Target, the nitrite reductase/ring-hydroxylating ferredoxin subunit from Actinomycetes: MLVDMPGNAQLLVVQPRSGEFRAFNPACPHVGSLVNPPAGGVITCPLHGSVFDVSSGAVRKGPATSGLREVAVARSGEDLVLA

Starting antibody Fv (heavy chain H: and light chain L:, each numbered sequentially): VH: EVQLVESGGGLVQPGGSLRLSCAASGFDFEAFGMNWVRQAPGKGLEWVGEIKSKLRNYTTHYAESVKGRFTISRDDSKNSLYLQMNSLKTEDTAVYYCARFPLTISLNTGLKSGGSPWGQGTTVTVSS VL: DIVMTQTPLSLSVTPGQPASISCKSSQSLLDPNGWTYLNWVLQKPGQSPQRLIYEVSGRVSGVPDRFSGSGSGTDFTLKISRVEAEDVGVYYCMQTLSSITFGQGTKLEIK

Co-folded model of the target and the binder:
């Protein structure tokens, strides 16, 4: 899911498997376009079609050359703690 | 109910040592970085240092004014934060607070929360 | 260390009137992810400090909407649209980007 941040920034929170949560900066490293939420086990940038791994954010398909920036989170019950 | 309760304050001579404790309850202590903040009589707030959560490998950072003299530690199994103060100086006289600063996001709503508990403080007096 | 400079250091306000507190940081509080690590903290007389505002403009639950934060980069403002008696205390800006530091504090009083 995308979580709103101040200044119109967003945080992408994903659950690659039940109970496991990861968070990423949703700005595509190619040109900064916001990626879509996960579909089919991958994260896709709609602008030029870059594809990222849902678990690691690593690039699977260009034109992006680096993965999504990970934001450290720890689960605490029904909440995530921002590192 | 989220609570932080400091203890261990007292009167100590310059050059002495003192160990403060902070007991946490009502939240998942292991998931949060924790902080010590002090306030000298009639003065503003001064950060003393922090210890990060287990996720961040318990890394510590200190204000320059206390570096080398103070050590922060935690015991997640006891929900406790500690401040070991050595080589105390008169300018270390203050009320010492423990505080939790990290933000949270609700998995149910996606909304952020800025809730930030502080303890009631414990007084340290360094005097001849 | 990032130096936080507040102005004014003291305010005396007629009830119902607005108040404004400025905070300037010695370097940008913006991180690469677009987050700005600026908070406002209030210490009421005889009480422990409490956070009012996180990330420039986010109100902590239970903080009245007459409190608003704004700013970017190095310049930040806390505004109270209509000051009430319960708002008295010392207001601090606090940065949490690197080695937390506080402003000097602004004492708000009712006149």
């Amino acid at each position: 899911m995308l979580v709103d941040m101040p200044g119109n920034a967003q945080l992408l929170v994903v659950q690659p498997r039940s109970g496991e949560f990861r968070a990423f900066n949703p700005a595509c490293p190619h040109v900064g376009s916001l990626v879509n939420p996960p579909a089919g086990g991958v994260i896709t940038c709609p602008l030029h079609g870059s594809v990222f791994d849902v678990s690691s954010g690593a690039v699977r398909k260009g034109p992006a050359t680096s993965g999504l920036r990970e934001v450290a989170v720890a689960r605490s019950g029904e909440d995530l703690v921002l590192a | 109910e989220v609570q932080l309760v400091e203890s261990g304050g007292g009167l100590v001579q310059p050059g002495g040592s003192l160990r403060l404790s902070c007991a946490a309850s009502g939240f998942d202590f292991e998931a949060f970085g924790m902080n010590w903040v002090r306030q000298a009589p009639g003065k503003g707030l001064e950060w003393v240092g922090e210890i990060k959560s287990k996720l961040r490998n318990y890394t510590t950072h200190y204000a320059e004014s206390v570096k080398g003299r103070f050590t922060i530690s935690r015991d997640d199994s006891k929900n406790s934060l500690y401040l070991q103060m050595n080589s105390l100086k008169t300018e270390d006289t203050a009320v010492y607070y423990c505080a939790r600063f990290p933000l949270t996001i609700s998995l149910n709503t996606g909304l952020k929360s800025g809730g930030s508990p502080w303890g009631q403080g414990t007084t340290v007096t360094v005097s001849s | 260390d990032i130096v936080m400079t507040q102005t004014p250091l003291s305010l005396s306000v007629t009830p119902g009137q607005p108040a404004s507190i400025s905070c300037k940081s010695s370097q940008s509080l913006l991180d690469p992810n677009g987050w700005t690590y600026l908070n406002w903290v209030l210490q009421k007389p005889g009480q422990s400090p409490q956070r009012l505002i996180y990330e420039v403009s986010g109100r902590v639950s239970g903080v009245p909407d007459r409190f608003s934060g704004s700013g970017s980069g190095t310049d930040f403002t806390l505004k109270i649209s209509r000051v009430e008696a319960e708002d008295v205390g010392v207001y601090y800006c606090m940065q949490t980007l690197s080695s937390i530091t506080f402003g000097q504090g602004t004492k708000l009083e009712i006149k």

All structures and binding effects described here were computed, not measured.

## Variant 1: H:R56S + H:N108R

H:R56S + H:N108R, in CDR-H2 and CDR-H3 respectively, left predicted affinity about the same as in the starting design. The short serine gave up the contact between H:R56 and target A83, while H:R108, like the asparagine before it, only grazed target E78. The starting design remained the current lead.

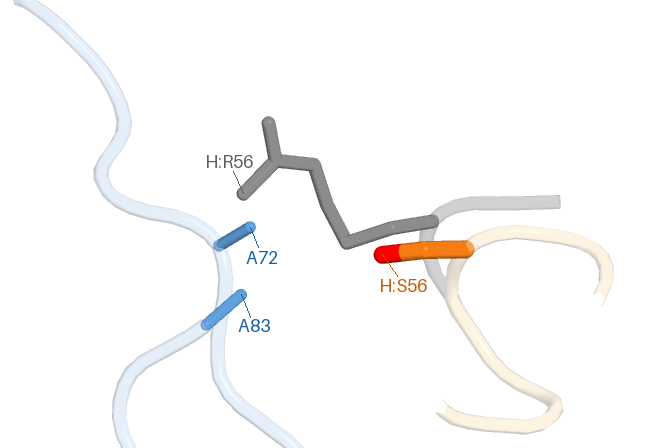
H:R56S with target A72 and A83, showing the old side chain in gray, the new one in orange and target residues in blue. Throughout, dashed lines are the polar contacts of just the one model drawn; the description keeps to bonds found in a majority of the models.

## Variant 2: H:S106R

The predicted effect of H:S106R, in CDR-H3, was neutral. Serine had scarcely reached target M1, E78 and D79, whereas arginine lay against E78 and formed a salt bridge with D79. H:K112 also gained a hydrogen bond to the backbone of target D4. The cost of desolvating the charges may have offset their attraction, and the mutation was not kept.

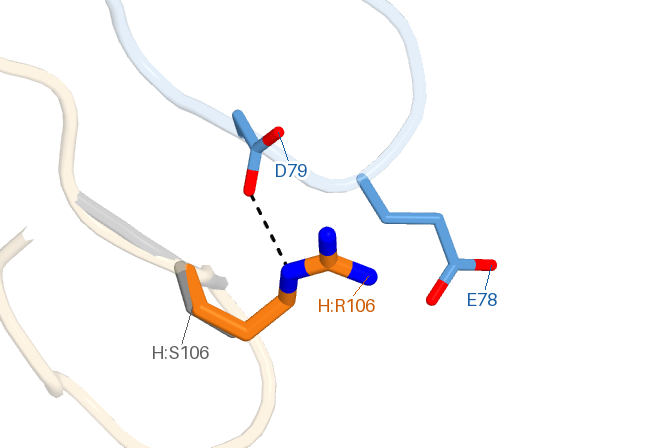
H:S106R with target E78 and D79.

## Variant 3: L:P32E + L:E55Y

L:P32E + L:E55Y was predicted to strengthen binding and became the current lead. In CDR-L1, proline had only brushed target N25 and R69, while glutamate packed against R69 and formed a salt bridge with it. In CDR-L2, tyrosine preserved the contact with target P6 and added M5, placing a ring instead of a charge beside these nonpolar residues. Either change could have helped, but neither was tested alone.

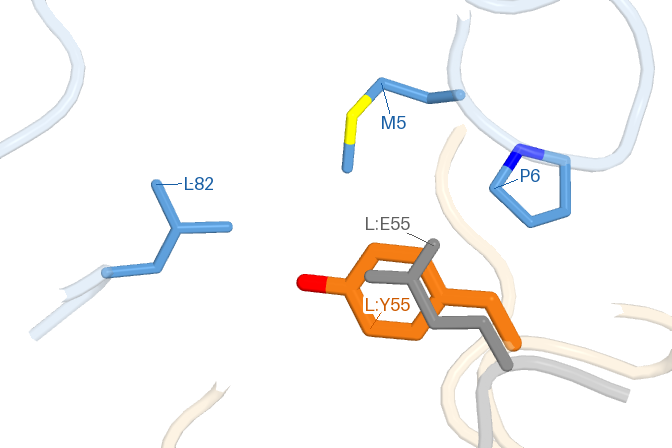
L:E55Y with target M5, P6 and L82.

## Variant 4: H:S106W

Predicted affinity was lower with H:S106W than for the current lead. Tryptophan replaced the marginal contacts of serine with packing and a hydrogen bond to target D79. These contacts did not explain the decline, although a bulky ring may be poorly suited to this acidic patch.

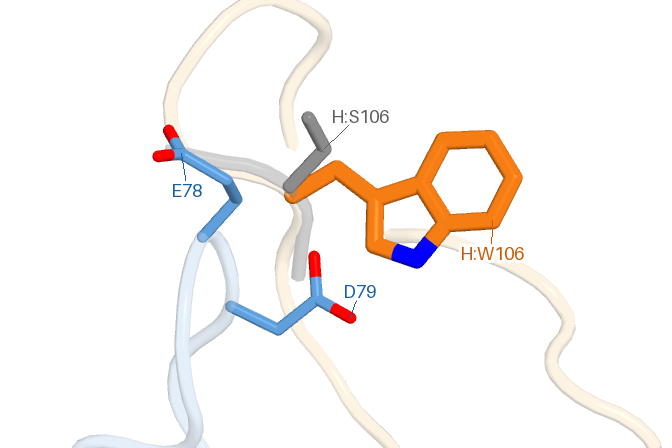
H:S106W beside target E78 and D79.

## Variant 5: L:W35F

L:W35F, in CDR-L1, made little difference to predicted binding and was set aside. Tryptophan had contacted target M5, L11 and V71. The smaller phenylalanine retained M5 and traded the others for A9, apparently an even exchange of nonpolar contacts.

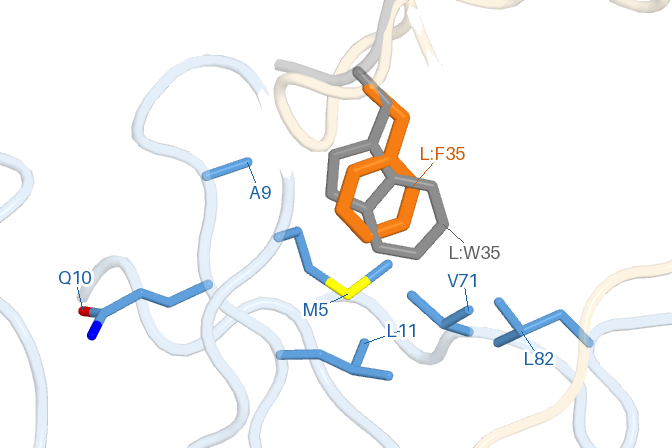
L:W35F with target M5, A9, L11 and V71.

## Variant 6: H:R56I

By the model, H:R56I was about as likely to bind as the current lead, which stayed in place. Arginine had packed against target A83 and hydrogen-bonded to its backbone, and isoleucine kept only the packing. Together with variant 1, this suggested that the arginine contributed little.

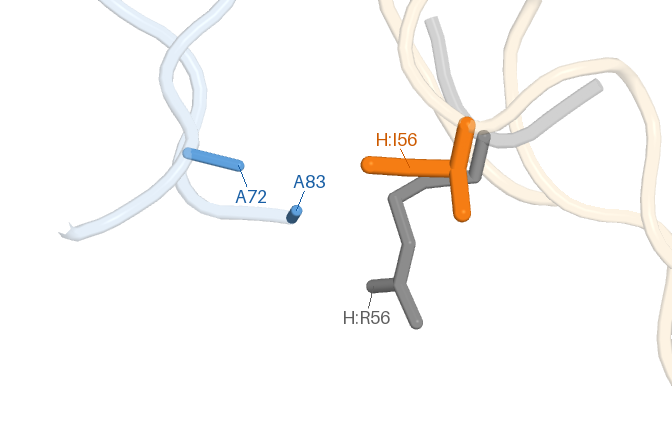
H:R56I with target A72 and A83.

## Variant 7: L:Y55L

L:Y55L was predicted to leave binding essentially unchanged and was not adopted. Leucine still rested against target P6 but lost the contact that tyrosine made with M5. An aromatic ring therefore seemed unnecessary here, with an aliphatic side chain serving about equally well.

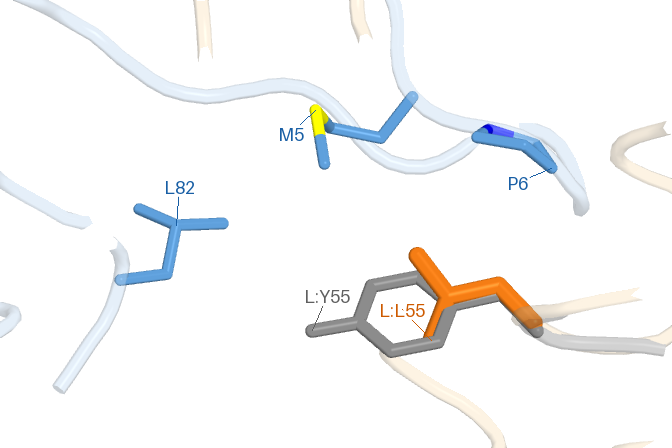
L:Y55L with target M5, P6 and L82.

## Variant 8: H:K112P

H:K112P, in CDR-H3, was predicted to boost binding and was added to the current lead. Lysine had contacted target D4 and M5 and hydrogen-bonded to the D4 backbone. Proline retained only the M5 contact, while H:N108 settled against target E78. Because proline restricts the backbone, the benefit may have come from holding the loop in a suitable shape.

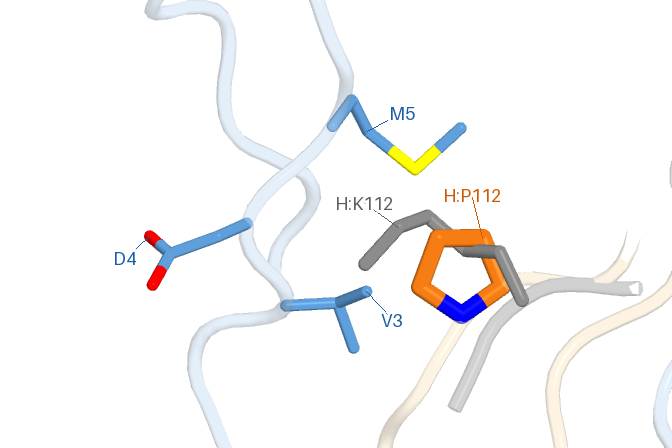
H:K112P with target V3, D4 and M5.

## Variant 9: L:G58Y

The predicted effect of L:G58Y, in CDR-L2, was negative. Tyrosine packed against target P6, which glycine had hardly reached, and L:N33 gained packing with target N25. However, H:L103 and L:W35 lost their packing with target L82, and H:P112 lost target M5. Accommodating the large ring probably disturbed more valuable nonpolar contacts elsewhere.

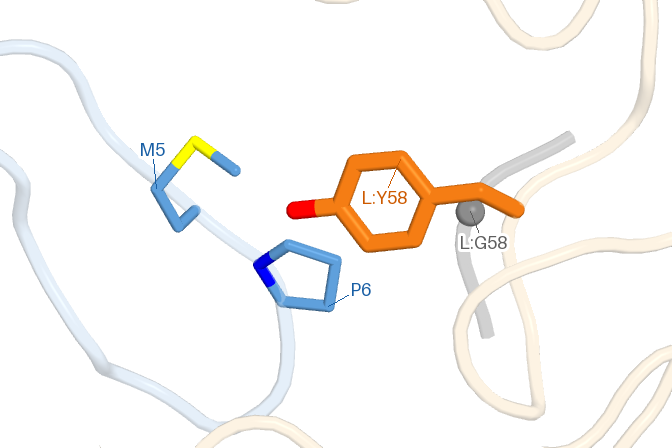
L:G58Y with target M5 and P6.

## Variant 10: H:S106R

Retested on the current lead, H:S106R again left predicted affinity about level and was not retained. Arginine now made packing contacts and salt bridges with both target E78 and D79. H:L107, L:N33 and L:W35 gained packing with target R75, N25 and A9, respectively, while H:N108 lost E78. The added contacts thus brought no net predicted benefit.

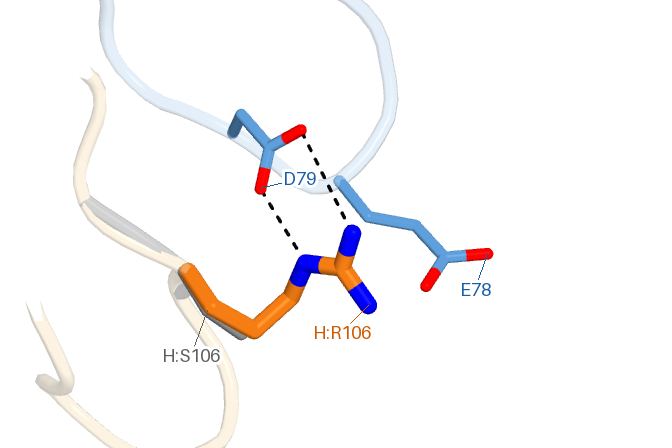
H:S106R beside target E78 and D79.

## Variant 11: L:W35F

Predicted affinity was higher with L:W35F this time, and the variant became the current lead. Phenylalanine kept target M5 and L11, released V71 and L82, and added A9. Elsewhere, H:D28 gained a hydrogen bond to target S76, and target N25 gained a backbone hydrogen bond with L:E32 and packing with L:N33.

This design differed from variant 5 only by H:K112P, which also contacted target M5. The proline may have allowed the smaller ring to fit without giving up target L11, making the value of one mutation depend on the other.

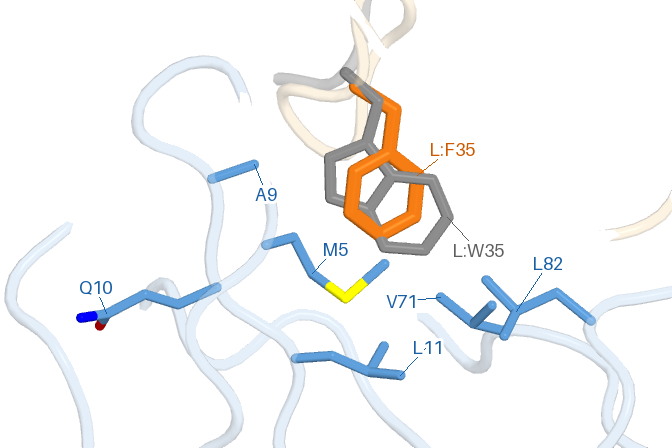
L:W35F with target M5, A9, L11, V71 and L82.

## Variant 12: H:N108H

H:N108H had no appreciable predicted effect, so asparagine stayed. Histidine preserved the packing against target E78 and added a hydrogen bond to it. That bond may simply have replaced one that the glutamate would otherwise make with water.

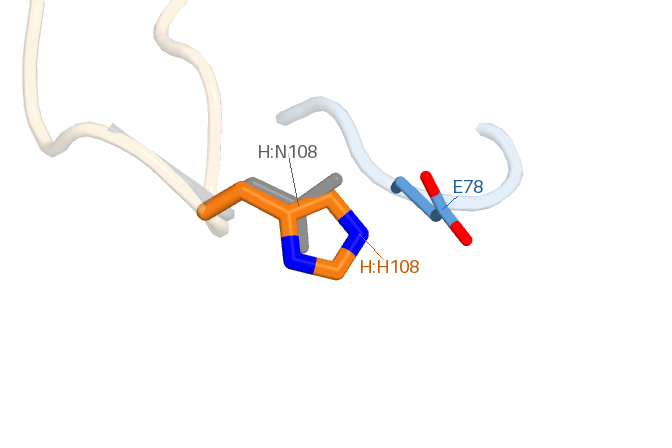
H:N108H with target E78.

## Variant 13: L:Y54R

The framework mutation L:Y54R was predicted to weaken binding sharply. Tyrosine had lain against target P6, whereas arginine made only glancing contact. Target M5 also lost H:P112 and gained H:L103 as a partner. Aromatic rings pack well against proline, and a flexible, charged side chain was probably a poor substitute on this nonpolar surface.

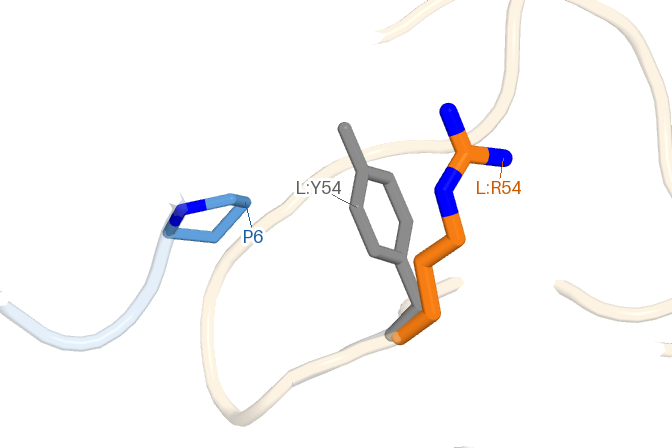
L:Y54R with target P6.

## Variant 14: H:S106R

With L:F35 now present, H:S106R was still neither more nor less likely to bind, by the model. Arginine again formed salt bridges with target E78 and D79, which serine only skimmed, and H:T104 gained contact with D79. Charge pairing here had brought no predicted advantage in three backgrounds, and serine was retained.

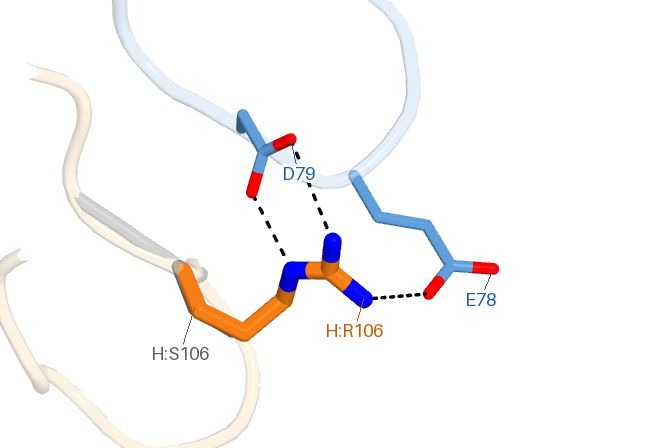
H:S106R near target E78 and D79.

## Variant 15: H:L55F + H:I105K

H:L55F + H:I105K was predicted to diminish binding greatly. In CDR-H2, leucine had spanned target A72, V73, A74 and A83, but phenylalanine contacted only A74. In CDR-H3, lysine kept the backbone hydrogen bond with target L80 and the contact with V3, but lost the packing of isoleucine against L82. H:R56 also lost its hydrogen bond to target A83, while H:T104 and L:N33 gained contacts with target D79 and V71, respectively.

A poorly fitting ring and a charge among nonpolar strand residues were both plausible causes, and their effects could not be separated.

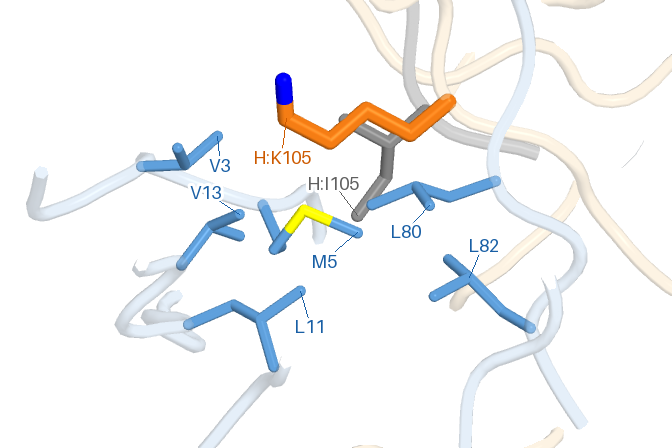
H:I105K with target V3, L80 and L82.

## Variant 16: L:E32D

Predicted binding held steady with L:E32D, which was not carried forward. The shorter aspartate lost the salt bridge and packing with target R69 but made backbone hydrogen bonds to both N25 and R69. The salt bridge therefore appeared replaceable by other polar contacts.

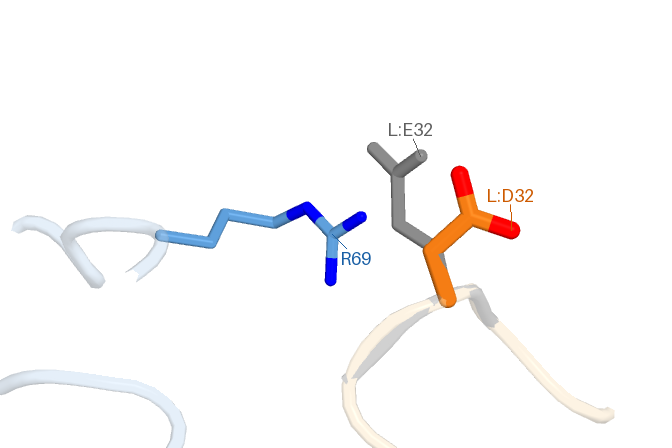
L:E32D with target R69.

## Variant 17: H:N108R

On its own, H:N108R gave about the same predicted affinity as the current lead and was not kept. Arginine exchanged the packing of asparagine against target E78 for a salt bridge. As at H:S106, complementing the charge of this acidic region seemed to add little.

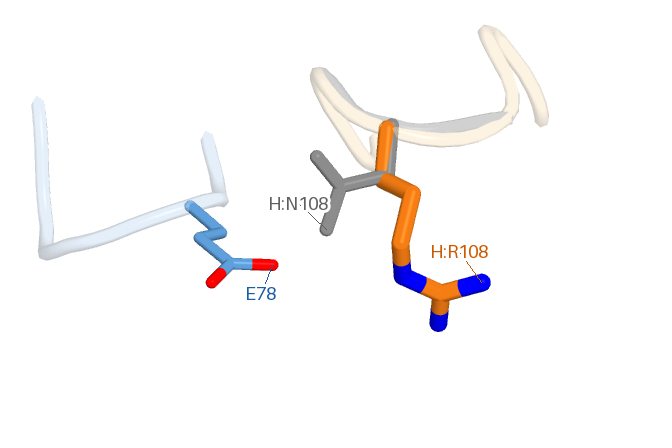
H:N108R with target E78.

## The resulting design

The best design overall was variant 11, which carried H:K112P + L:P32E + L:W35F + L:E55Y. Its predicted affinity was far higher than that of the starting design, and its interface was modelled with moderate confidence.

Final sequence: VH: EVQLVESGGGLVQPGGSLRLSCAASGFDFEAFGMNWVRQAPGKGLEWVGEIKSKLRNYTTHYAESVKGRFTISRDDSKNSLYLQMNSLKTEDTAVYYCARFPLTISLNTGLPSGGSPWGQGTTVTVSS VL: DIVMTQTPLSLSVTPGQPASISCKSSQSLLDENGFTYLNWVLQKPGQSPQRLIYYVSGRVSGVPDRFSGSGSGTDFTLKISRVEAEDVGVYYCMQTLSSITFGQGTKLEIK

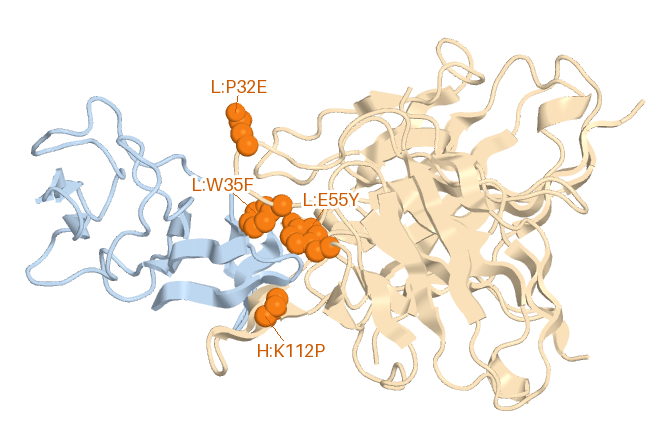
The final complex, with the target in pale blue, the binder in pale orange and side chains that differ from the start as orange spheres.

## What the predictions favored

The modelled interface rested on CDR-H3, where H:L103, H:I105 and H:L107 formed backbone hydrogen bonds with target L82, L80 and E78, respectively. Around this pairing, the predictions favored nonpolar side chains of suitable size: aliphatic residues at H:L55 and H:I105 (tested only together), H:P112 against target M5 and, with that proline present, L:F35 against target M5, A9 and L11. Target P6 was well served by the aromatic L:Y54 alongside either L:Y55 or L:L55. Near target N25 and R69, the acidic L:E32 and L:D32 performed alike.

The predictions disfavored bulky rings at H:S106 and L:G58 and, most strongly, L:Y54R and the pair H:L55F + H:I105K. H:R56 tolerated replacement, and extra salt bridges to target E78 or D79 offered no predicted gain.